# Supplementary Note: Stepwise Edits to a Minibinder Against an SRPBCC Domain-Containing Protein

Target, SRPBCC domain-containing protein (possibly one domain of it): MQSPLEPIRLAFEVACAAEQAFQTWTERIGAWWPKDHTVTCDPNLHVVIEPWVGGRIFERTPSGVEHAWGEVTTWEPPRRFGYRWHLRRDRSDATDVDIRFVALGASATRVEIEHRGWERLGCEGEVWRGRNFGGWSALLPHFVHAANLGASSRNAARQIGESDGVPGT
Starting minibinder, 64 residues: SDDVSVELLRRGDKLYVRMLGPGLPPFTIEIQAMENDPELVKEFARRNRERLRRLREEIERERQ

Structure prediction before any mutation:
């Protein structure tokens, strides 16, 4: 039997308010996203998420060169961020990510992630899904640490996670 | 730095991945347990362990 192309569904908790978790993922993505999981692996790159539906998600090198990661499809701070995610090809191989930030209290948030669209990739769907599943497992500890650290300081985020590669892979 | 471990627990339709390490608070990822491929589970654990080691080293460096 073939493996199902079901969405990847992950959930976890962070020790901060939903607003902080949302900002850590979006506004402060460059503070935790590992630099070795980017297109250029440049230790001085900037990651940009344009904060509106249809906004771009990309990395920019110090020389000004931009490499696209995807596009924003849902922007509902502080509770929901969604985006189309390119898999190192053109837009025709994009998948969809939906991230929900569900407040559990003033200092606790459940983060729920759904990553779908593997069926659009034809015969490569299972391979790409497996790669992205592994990618999420390598990425999330950096986010959780950054989100929990931000709650501790309240006034300033101290970035711990640097350099990380292609999202979800 | 000391060893970092990843524990896997399957309960019903969910897989729980608990990350443990000295100086790190416990952290658990809940995954819908549609993943029955042993090789994917092994890779998931390996990548989590590697990333937690990197985080632990950064934390120890900052506590200088």
């Amino acid at each position: 039997m073939q493996s199902p192309l079901e969405p990847i569904r992950l959930a976890f908790e962070v020790a901060c308010a939903a607003e902080q978790a949302f900002q850590t993922w979006t506004e402060r993505i460059g503070a935790w996203w590992p630099k070795d999981h980017t297109v250029t692996c440049d230790p001085n790159l900037h990651v940009v998420i344009e904060p509106w539906v249809g906004g771009r998600i990309f990395e920019r090198t110090p020389s000004g060169v931009e490499h696209a990661w995807g596009e924003v499809t849902t922007w509902e701070p502080p509770r929901r961020f969604g985006y189309r995610w390119h898999l190192r090809r053109d837009r025709s191989d994009a998948t969809d990510v939906d991230i929900r930030f569900v407040a559990l209290g003033a200092s606790a948030t459940r983060v729920e992630i759904e990553h779908r669209g593997w069926e659009r990739l034809g015969c490569e769907g299972e391979v790409w899904r497996g790669r992205n599943f592994g990618g999420w497992s390598a990425l999330l500890p950096h986010f959780v640490h950054a989100a929990n650290l931000g709650a501790s300081s309240r006034n300033a985020a101290r970035q711990i996670g640097e350099s990380d590669g292609v999202p979800g892979t | 730095s000391d060893d970092v471990s990843v524990e896997l627990l399957r309960r019903g339709d969910k897989l729980y991945v608990r990350m443990l390490g000295p100086g790190l608070p416990p952290f658990t990822i809940e995954i819908q347990a549609m993943e029955n491929d042993p090789e994917l589970v092994k890779e998931f654990a390996r990548r989590n362990r590697e990333r937690l080691r990197r985080l632990r080293e950064e934390i120890e460096r900052e506590r200088q």

Everything below, structures and outcomes alike, is computed; nothing has been measured in an assay. Each mutant is built on the reference, meaning the design with the best predicted binding so far, and is compared with it.

The site on the target combines a strand (R9 to E13) with a long helix (R129 to N148), flanked by loops that include E6, D36 and H37. In the starting model, two parts of the binder meet it. The binder's third strand runs alongside the target strand: E30 and Q32 pair backbone to backbone with A11 and R9, E30 also forms a salt bridge with R110, and F27, I29 and I31 supply hydrophobic contacts. The binder's first helix lies along the target helix, with L40, F44, L52, L55 and I59 facing F133, P141, H142 and H145. Arginines R47, R51 and R54 sit near D36 and H37. A loop carrying M34 and E35 joins strand to helix.

## 1. F44I

This mutant carries the single edit F44I, on the binder's helix, and its predicted binding is reduced. In the reference, F44 rests against target residues F133 and S137, and its backbone hydrogen-bonds to S137. I44 keeps only F133. The binder also shifts, E35 and L40 lose F133, and E35 comes near E126, a like charge. Isoleucine lacks the flat aromatic ring, which probably costs contact here.

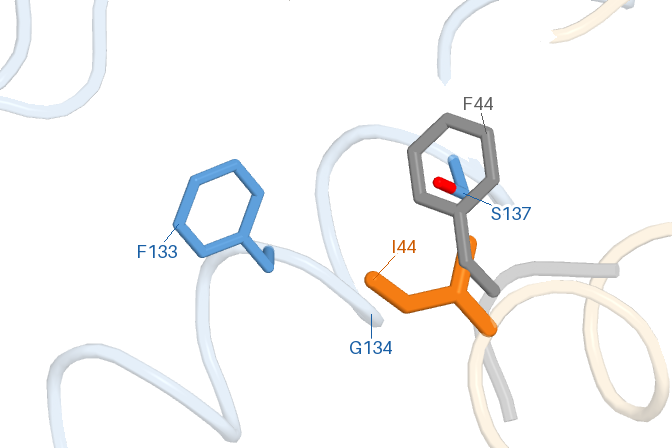
Close-up of F44I, with the old side chain in gray, the new one in orange and target residues F133, G134 and S137 in blue. These views use one predicted model apiece and draw its polar contacts as dashes; a bond that most other predictions lack is treated as absent in the text.

## 2. I29Q and L40I

I29Q on the binder's strand and L40I on its helix are made together, and the mutant is a much poorer predicted binder. I29 touches L10 and L140 of the target, while L40 touches G130 and F133. The model finds no reliable placement for the mutant, so its new contacts cannot be read. Glutamine's polarity among hydrophobic neighbours is a likely problem, but the two edits cannot be separated.

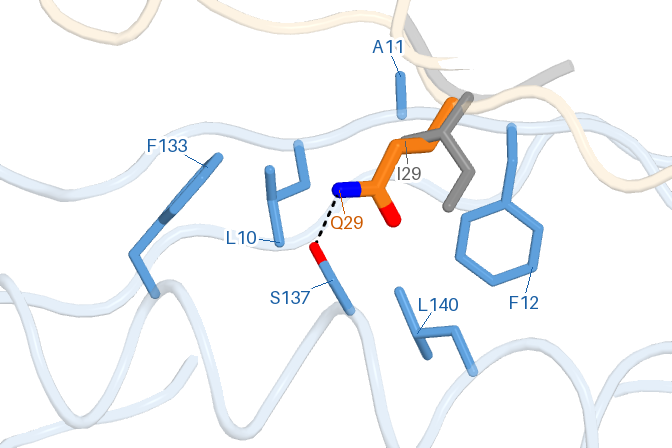
Close-up of I29Q, with target residues L10, A11, F12, F133, S137 and L140.

## 3. T28I and E35K

The edits are T28I, on the strand, and E35K, in the loop; together they bring a large drop in predicted affinity. T28 only grazes A11 and F12 in the reference, whereas E35 forms a salt bridge with the target's R129 and lies against F133. The mutant is not placed with confidence. Lysine would set a positive charge near R129, which may contribute through repulsion, though T28I could also matter.

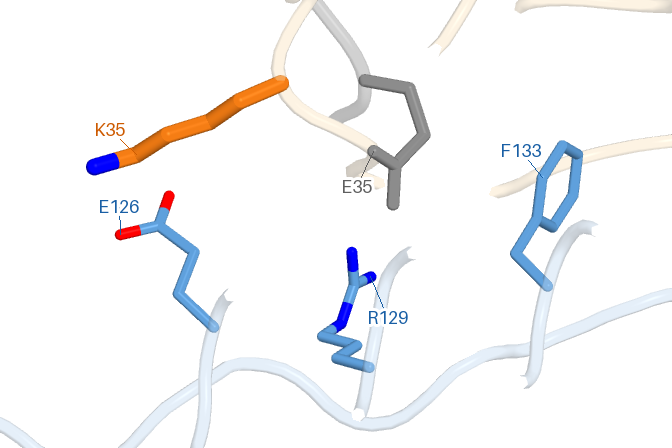
Close-up of E35K, with target residues E126, R129 and F133.

## 4. L40Q and L55N

Here two helix leucines become polar, L40Q and L55N, and predicted binding is far weaker. L40 sits against G130 and F133; L55, further along the helix, sits against P141, H142 and H145. Once again the modelled position is too uncertain to show replacement contacts. Losing hydrophobic surface at one or both places is a reasonable inference, with no way to divide the effect.

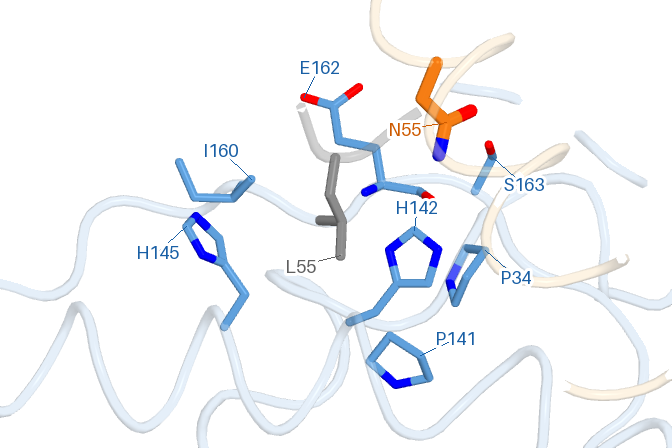
Close-up of L55N, laid onto the earlier design's pose, with target residues P34, P141, H142, H145, I160, E162 and S163.

## 5. L55F

With L55F as the only edit, the predicted effect is negative. The leucine touches P141, H142 and H145 of the target; the phenylalanine keeps the two histidines but not the proline. The binder moves as a whole, and E35 loses F133, L40 loses G130 and R47 loses G134. The larger side chain may simply not fit without displacing the helix.

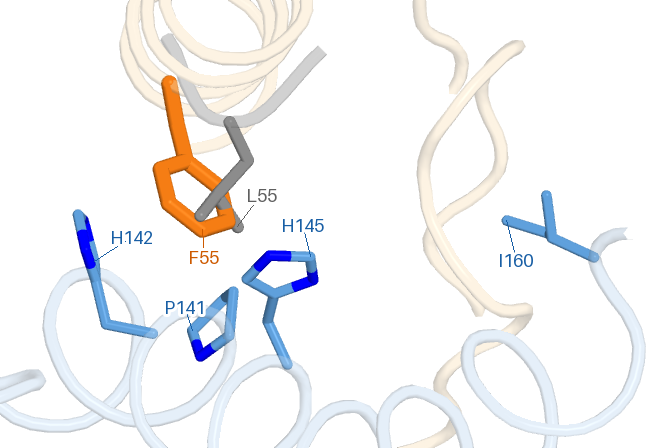
Close-up of L55F, with target residues P141, H142, H145 and I160.

## 6. E62V

E62V alters a residue near the end of the binder's helix, and the mutant is a poorer predicted binder. Neither E62 nor V62 makes a lasting contact with the target. Elsewhere, the backbone of M34 gains a hydrogen bond to Q2, while L55 loses P141. Those small changes do not clearly account for the result.

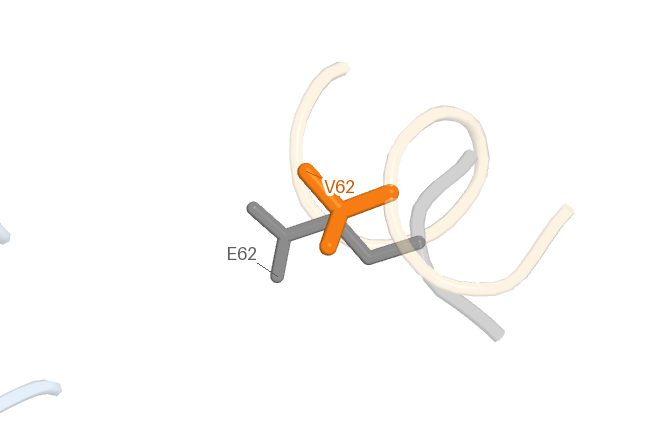
Close-up of E62V, the old binder laid onto the new pose, with no target residue close enough to be drawn.

## 7. L55E and E62Y

L55E and E62Y both fall on the helix, and predicted affinity decreases greatly. L55 contributes hydrophobic contact with P141, H142 and H145, whereas E62 has no settled partner on the target. No dependable placement emerges for this mutant. A charged glutamate in place of leucine probably suits P141 badly, but E62Y may share the blame.

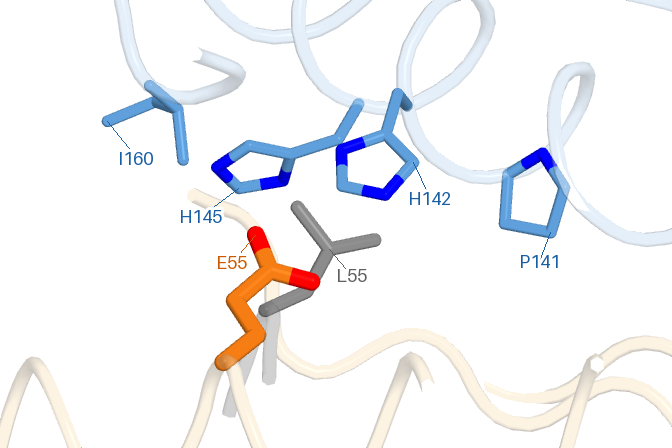
Close-up of L55E, laid onto the earlier design's pose, with target residues P141, H142, H145 and I160.

## 8. E35Q

The single loop edit E35Q improves predicted binding, and the mutant becomes the reference. E35 had a salt bridge with R129 and contact with F133; Q35 has no stable contact with the target at all. The one listed gain is that F27, on the strand, now reaches L140. The contacts do not explain why giving up a salt bridge should help.

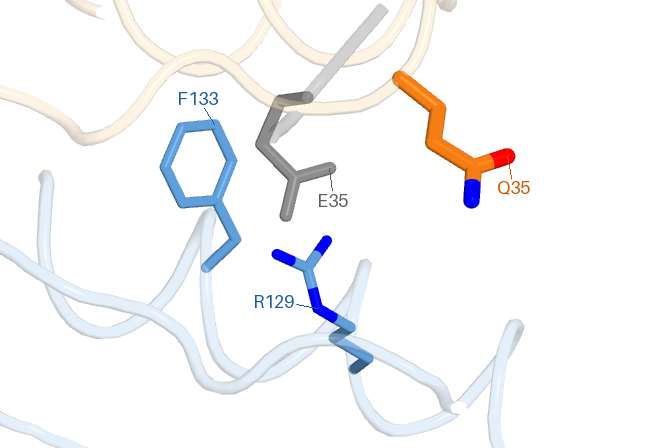
Close-up of E35Q, with target residues R129 and F133.

## 9. I29F

I29F, on the strand, is made alone in the new reference, and predicted binding is much weaker. I29 lies against L10 and L140. The phenylalanine version has no trustworthy placement, so what F29 would touch is unknown. Since both side chains are hydrophobic, the ring's greater size is the more likely difficulty.

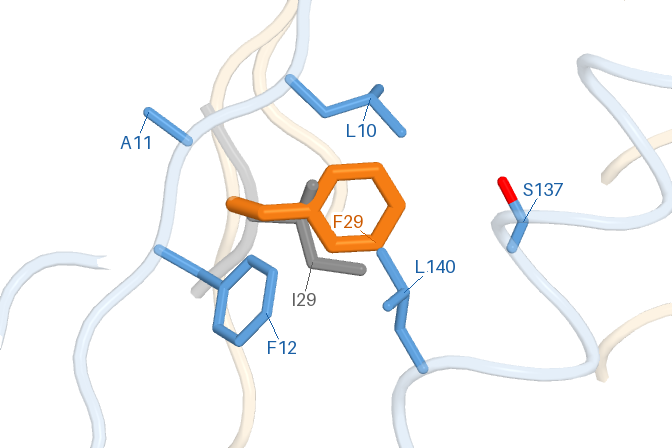
Close-up of I29F, with target residues L10, A11, F12, S137 and L140.

## 10. R47W and L55F

This mutant joins R47W to L55F, both on the helix, and is a far poorer predicted binder. W47 keeps R47's contact with G134 and adds G135. F55 touches P141, H142 and H145, where L55 in this reference touches only H145, and the binder's M19 also gains P141. Against that, N48 loses a hydrogen bond to the backbone of S137 and R51 loses P141. Added contact evidently does not ensure better predicted binding; two bulky rings may disturb the helix's fit.

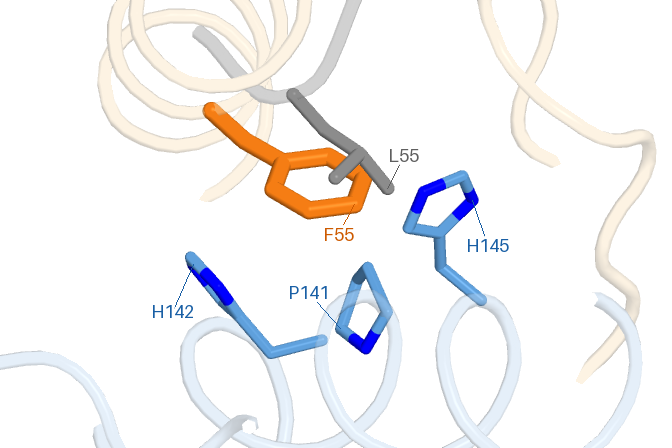
Close-up of L55F, with target residues P141, H142 and H145.

## 11. R51T and R63E

Two helix edits, R51T and R63E, together make a better predicted binder, which becomes the reference. R51 held a salt bridge with D36 and touched A138 and P141. T51 gives up the salt bridge, keeps both neighbours, and hydrogen-bonds through its side chain to the backbone of S137. Residue 63 has no steady partner before or after. F27 loses F12 and L140, and N48 loses its bond to S137. Threonine's small polar side chain may suit this spot, but R63E could contribute too.

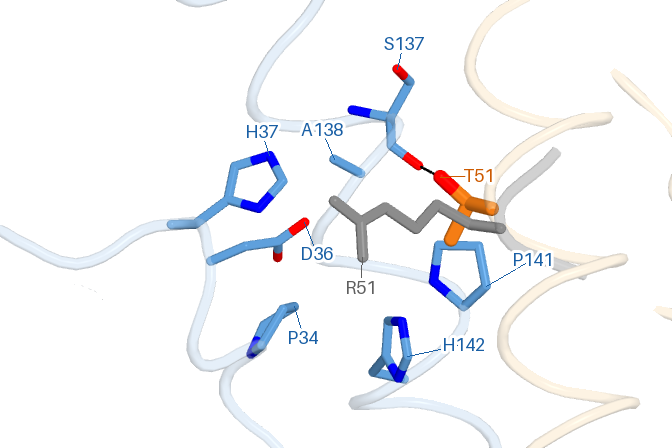
Close-up of R51T, with target residues P34, D36, H37, S137, A138, P141 and H142.

## 12. F44L and E58F

F44L and E58F are both on the helix, and the pair causes a large fall in predicted affinity. F44 rests firmly against F133 and S137, but L44 only brushes them. E58's slight contact with H142 disappears with F58. N48 also loses S137, and L52 loses P141. The missing aromatic ring at 44 is a plausible cause, though E58F is not excluded.

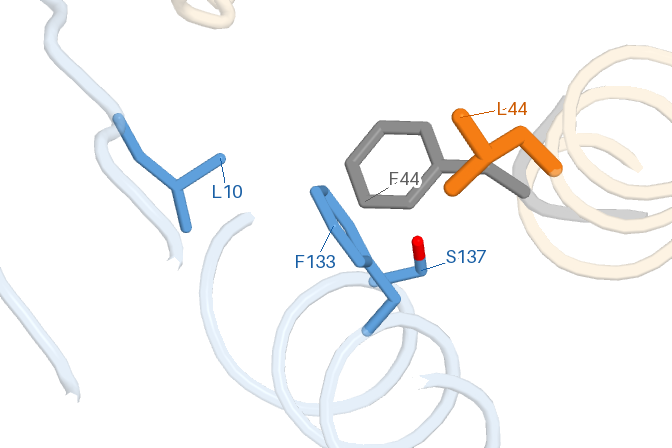
Close-up of F44L, with target residues L10, F133 and S137.

## 13. I29F

I29F is now made in the updated reference, and predicted binding is again greatly reduced. This time the contacts can be read: I29 touches L10 and L140, while F29 touches F12 and L140. M19 gains P141. The exchange of L10 for F12 fits the idea that a larger ring sits less well here.

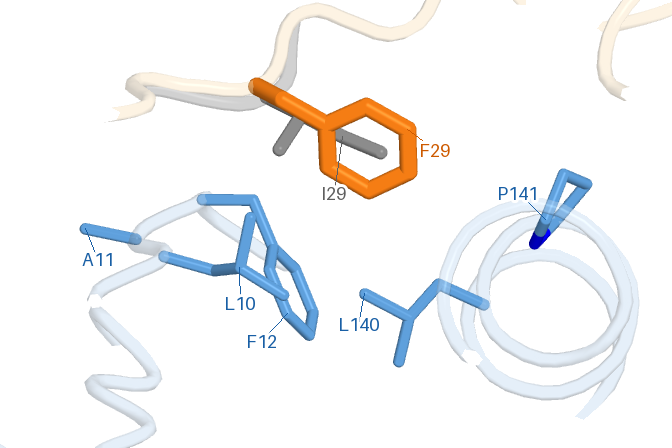
Close-up of I29F, with target residues L10, A11, F12, L140 and P141.

## 14. F44Y and E58R

For F44Y combined with E58R, predicted binding is essentially unchanged, and the reference stays. Y44 holds the same contacts as F44, with F133 and S137. R58 replaces a faint touch on H142 with side-chain hydrogen bonds to H142 and to the backbone of A31 and W32. Keeping an aromatic ring may preserve the fit at 44, while the new polar contacts bring no visible net gain.

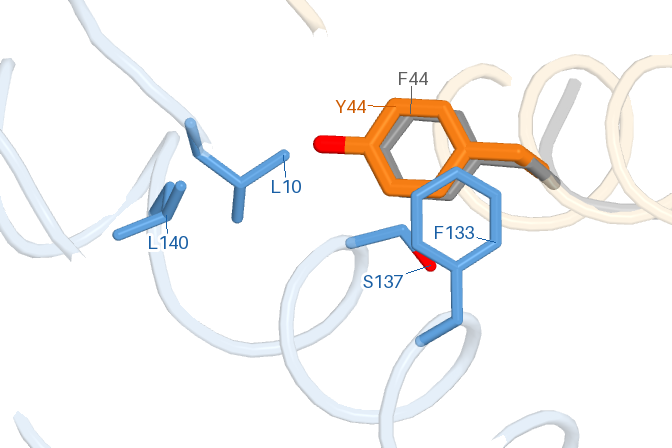
Close-up of F44Y, with target residues L10, F133, S137 and L140.

## 15. L55F

L55F returns as a single edit in the current reference, and the mutant is a much poorer predicted binder. Both leucine and phenylalanine touch P141, H142 and H145. The differences lie nearby: T51 loses its hydrogen bond to the backbone of S137, and I59 loses H145. The bulkier ring may push its helix neighbours out of place.

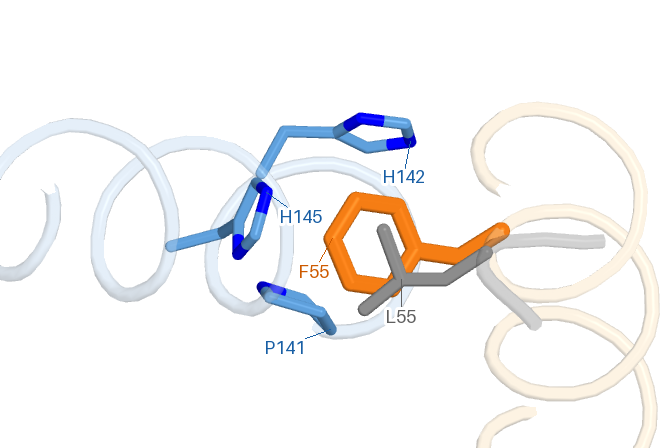
Close-up of L55F, with target residues P141, H142 and H145.

## 16. M34S

M34S, in the loop, raises predicted affinity, and this mutant becomes the reference. M34 lies against I8, R129 and F133, whereas S34 only skims M1, Q2 and S3. Around it, Q35 gains a side-chain hydrogen bond to R9 and a backbone one to R129, and N36 gains one to R129. I31 loses L10, and Q32 loses its backbone pairing with R9. A smaller, polar residue may let the loop settle into these polar contacts.

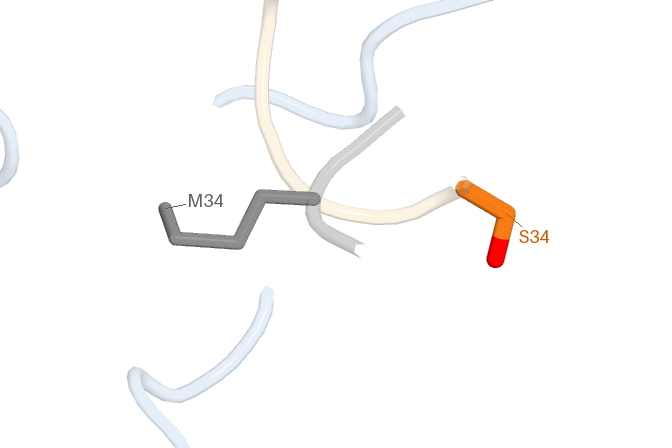
Close-up of M34S, the old binder laid onto the new pose, with no target residue close enough to be drawn.

## Final design

The best design by prediction is the M34S mutant, which carries E35Q, R51T, R63E and M34S. Its predicted binding is far stronger than that of the starting design, and its modelled interface is confident.

Final minibinder: SDDVSVELLRRGDKLYVRMLGPGLPPFTIEIQASQNDPELVKEFARRNRETLRRLREEIEREEQ

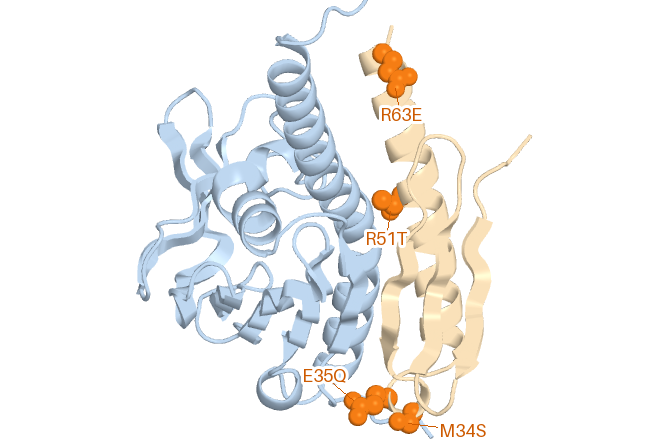
The whole final complex, with the target in pale blue, the binder in pale orange and the side chains that differ from the start as orange spheres.

## What this target wants from a binder

The predictions favor a strand and a helix that share one hydrophobic surface. On the strand, position 29 should stay isoleucine, against L10 and L140: phenylalanine alone fails there twice, and glutamine fails alongside another edit. E30 pairs with A11 and bridges to R110 in both the first and last models, but it was never varied.

On the helix, position 44 calls for an aromatic side chain against F133 and S137. Isoleucine alone is worse, leucine is worse in a pair, and tyrosine holds level in a pair. Position 55 favors leucine near P141, H142 and H145; phenylalanine is worse even when it touches all three, and asparagine and glutamate do badly in pairs. Leucine at 40 looks sensible against G130 and F133, though its replacements were only tried in combination. Threonine at 51 goes with a gain, shared with R63E.

In the loop, the predictions favor small or neutral polar residues: serine at 34 and glutamine at 35, where the final model reaches R9 and R129 by hydrogen bonds. Lysine at 35 is best avoided near R129, with the caution that it was tried only with T28I.

More generally, avoid extra bulk where the fit is already close, and polar or charged groups facing the hydrophobic patch. Neither a salt bridge nor a longer list of contacts guarantees stronger predicted binding. Even a residue without contacts, such as E62, can matter for reasons the model does not reveal.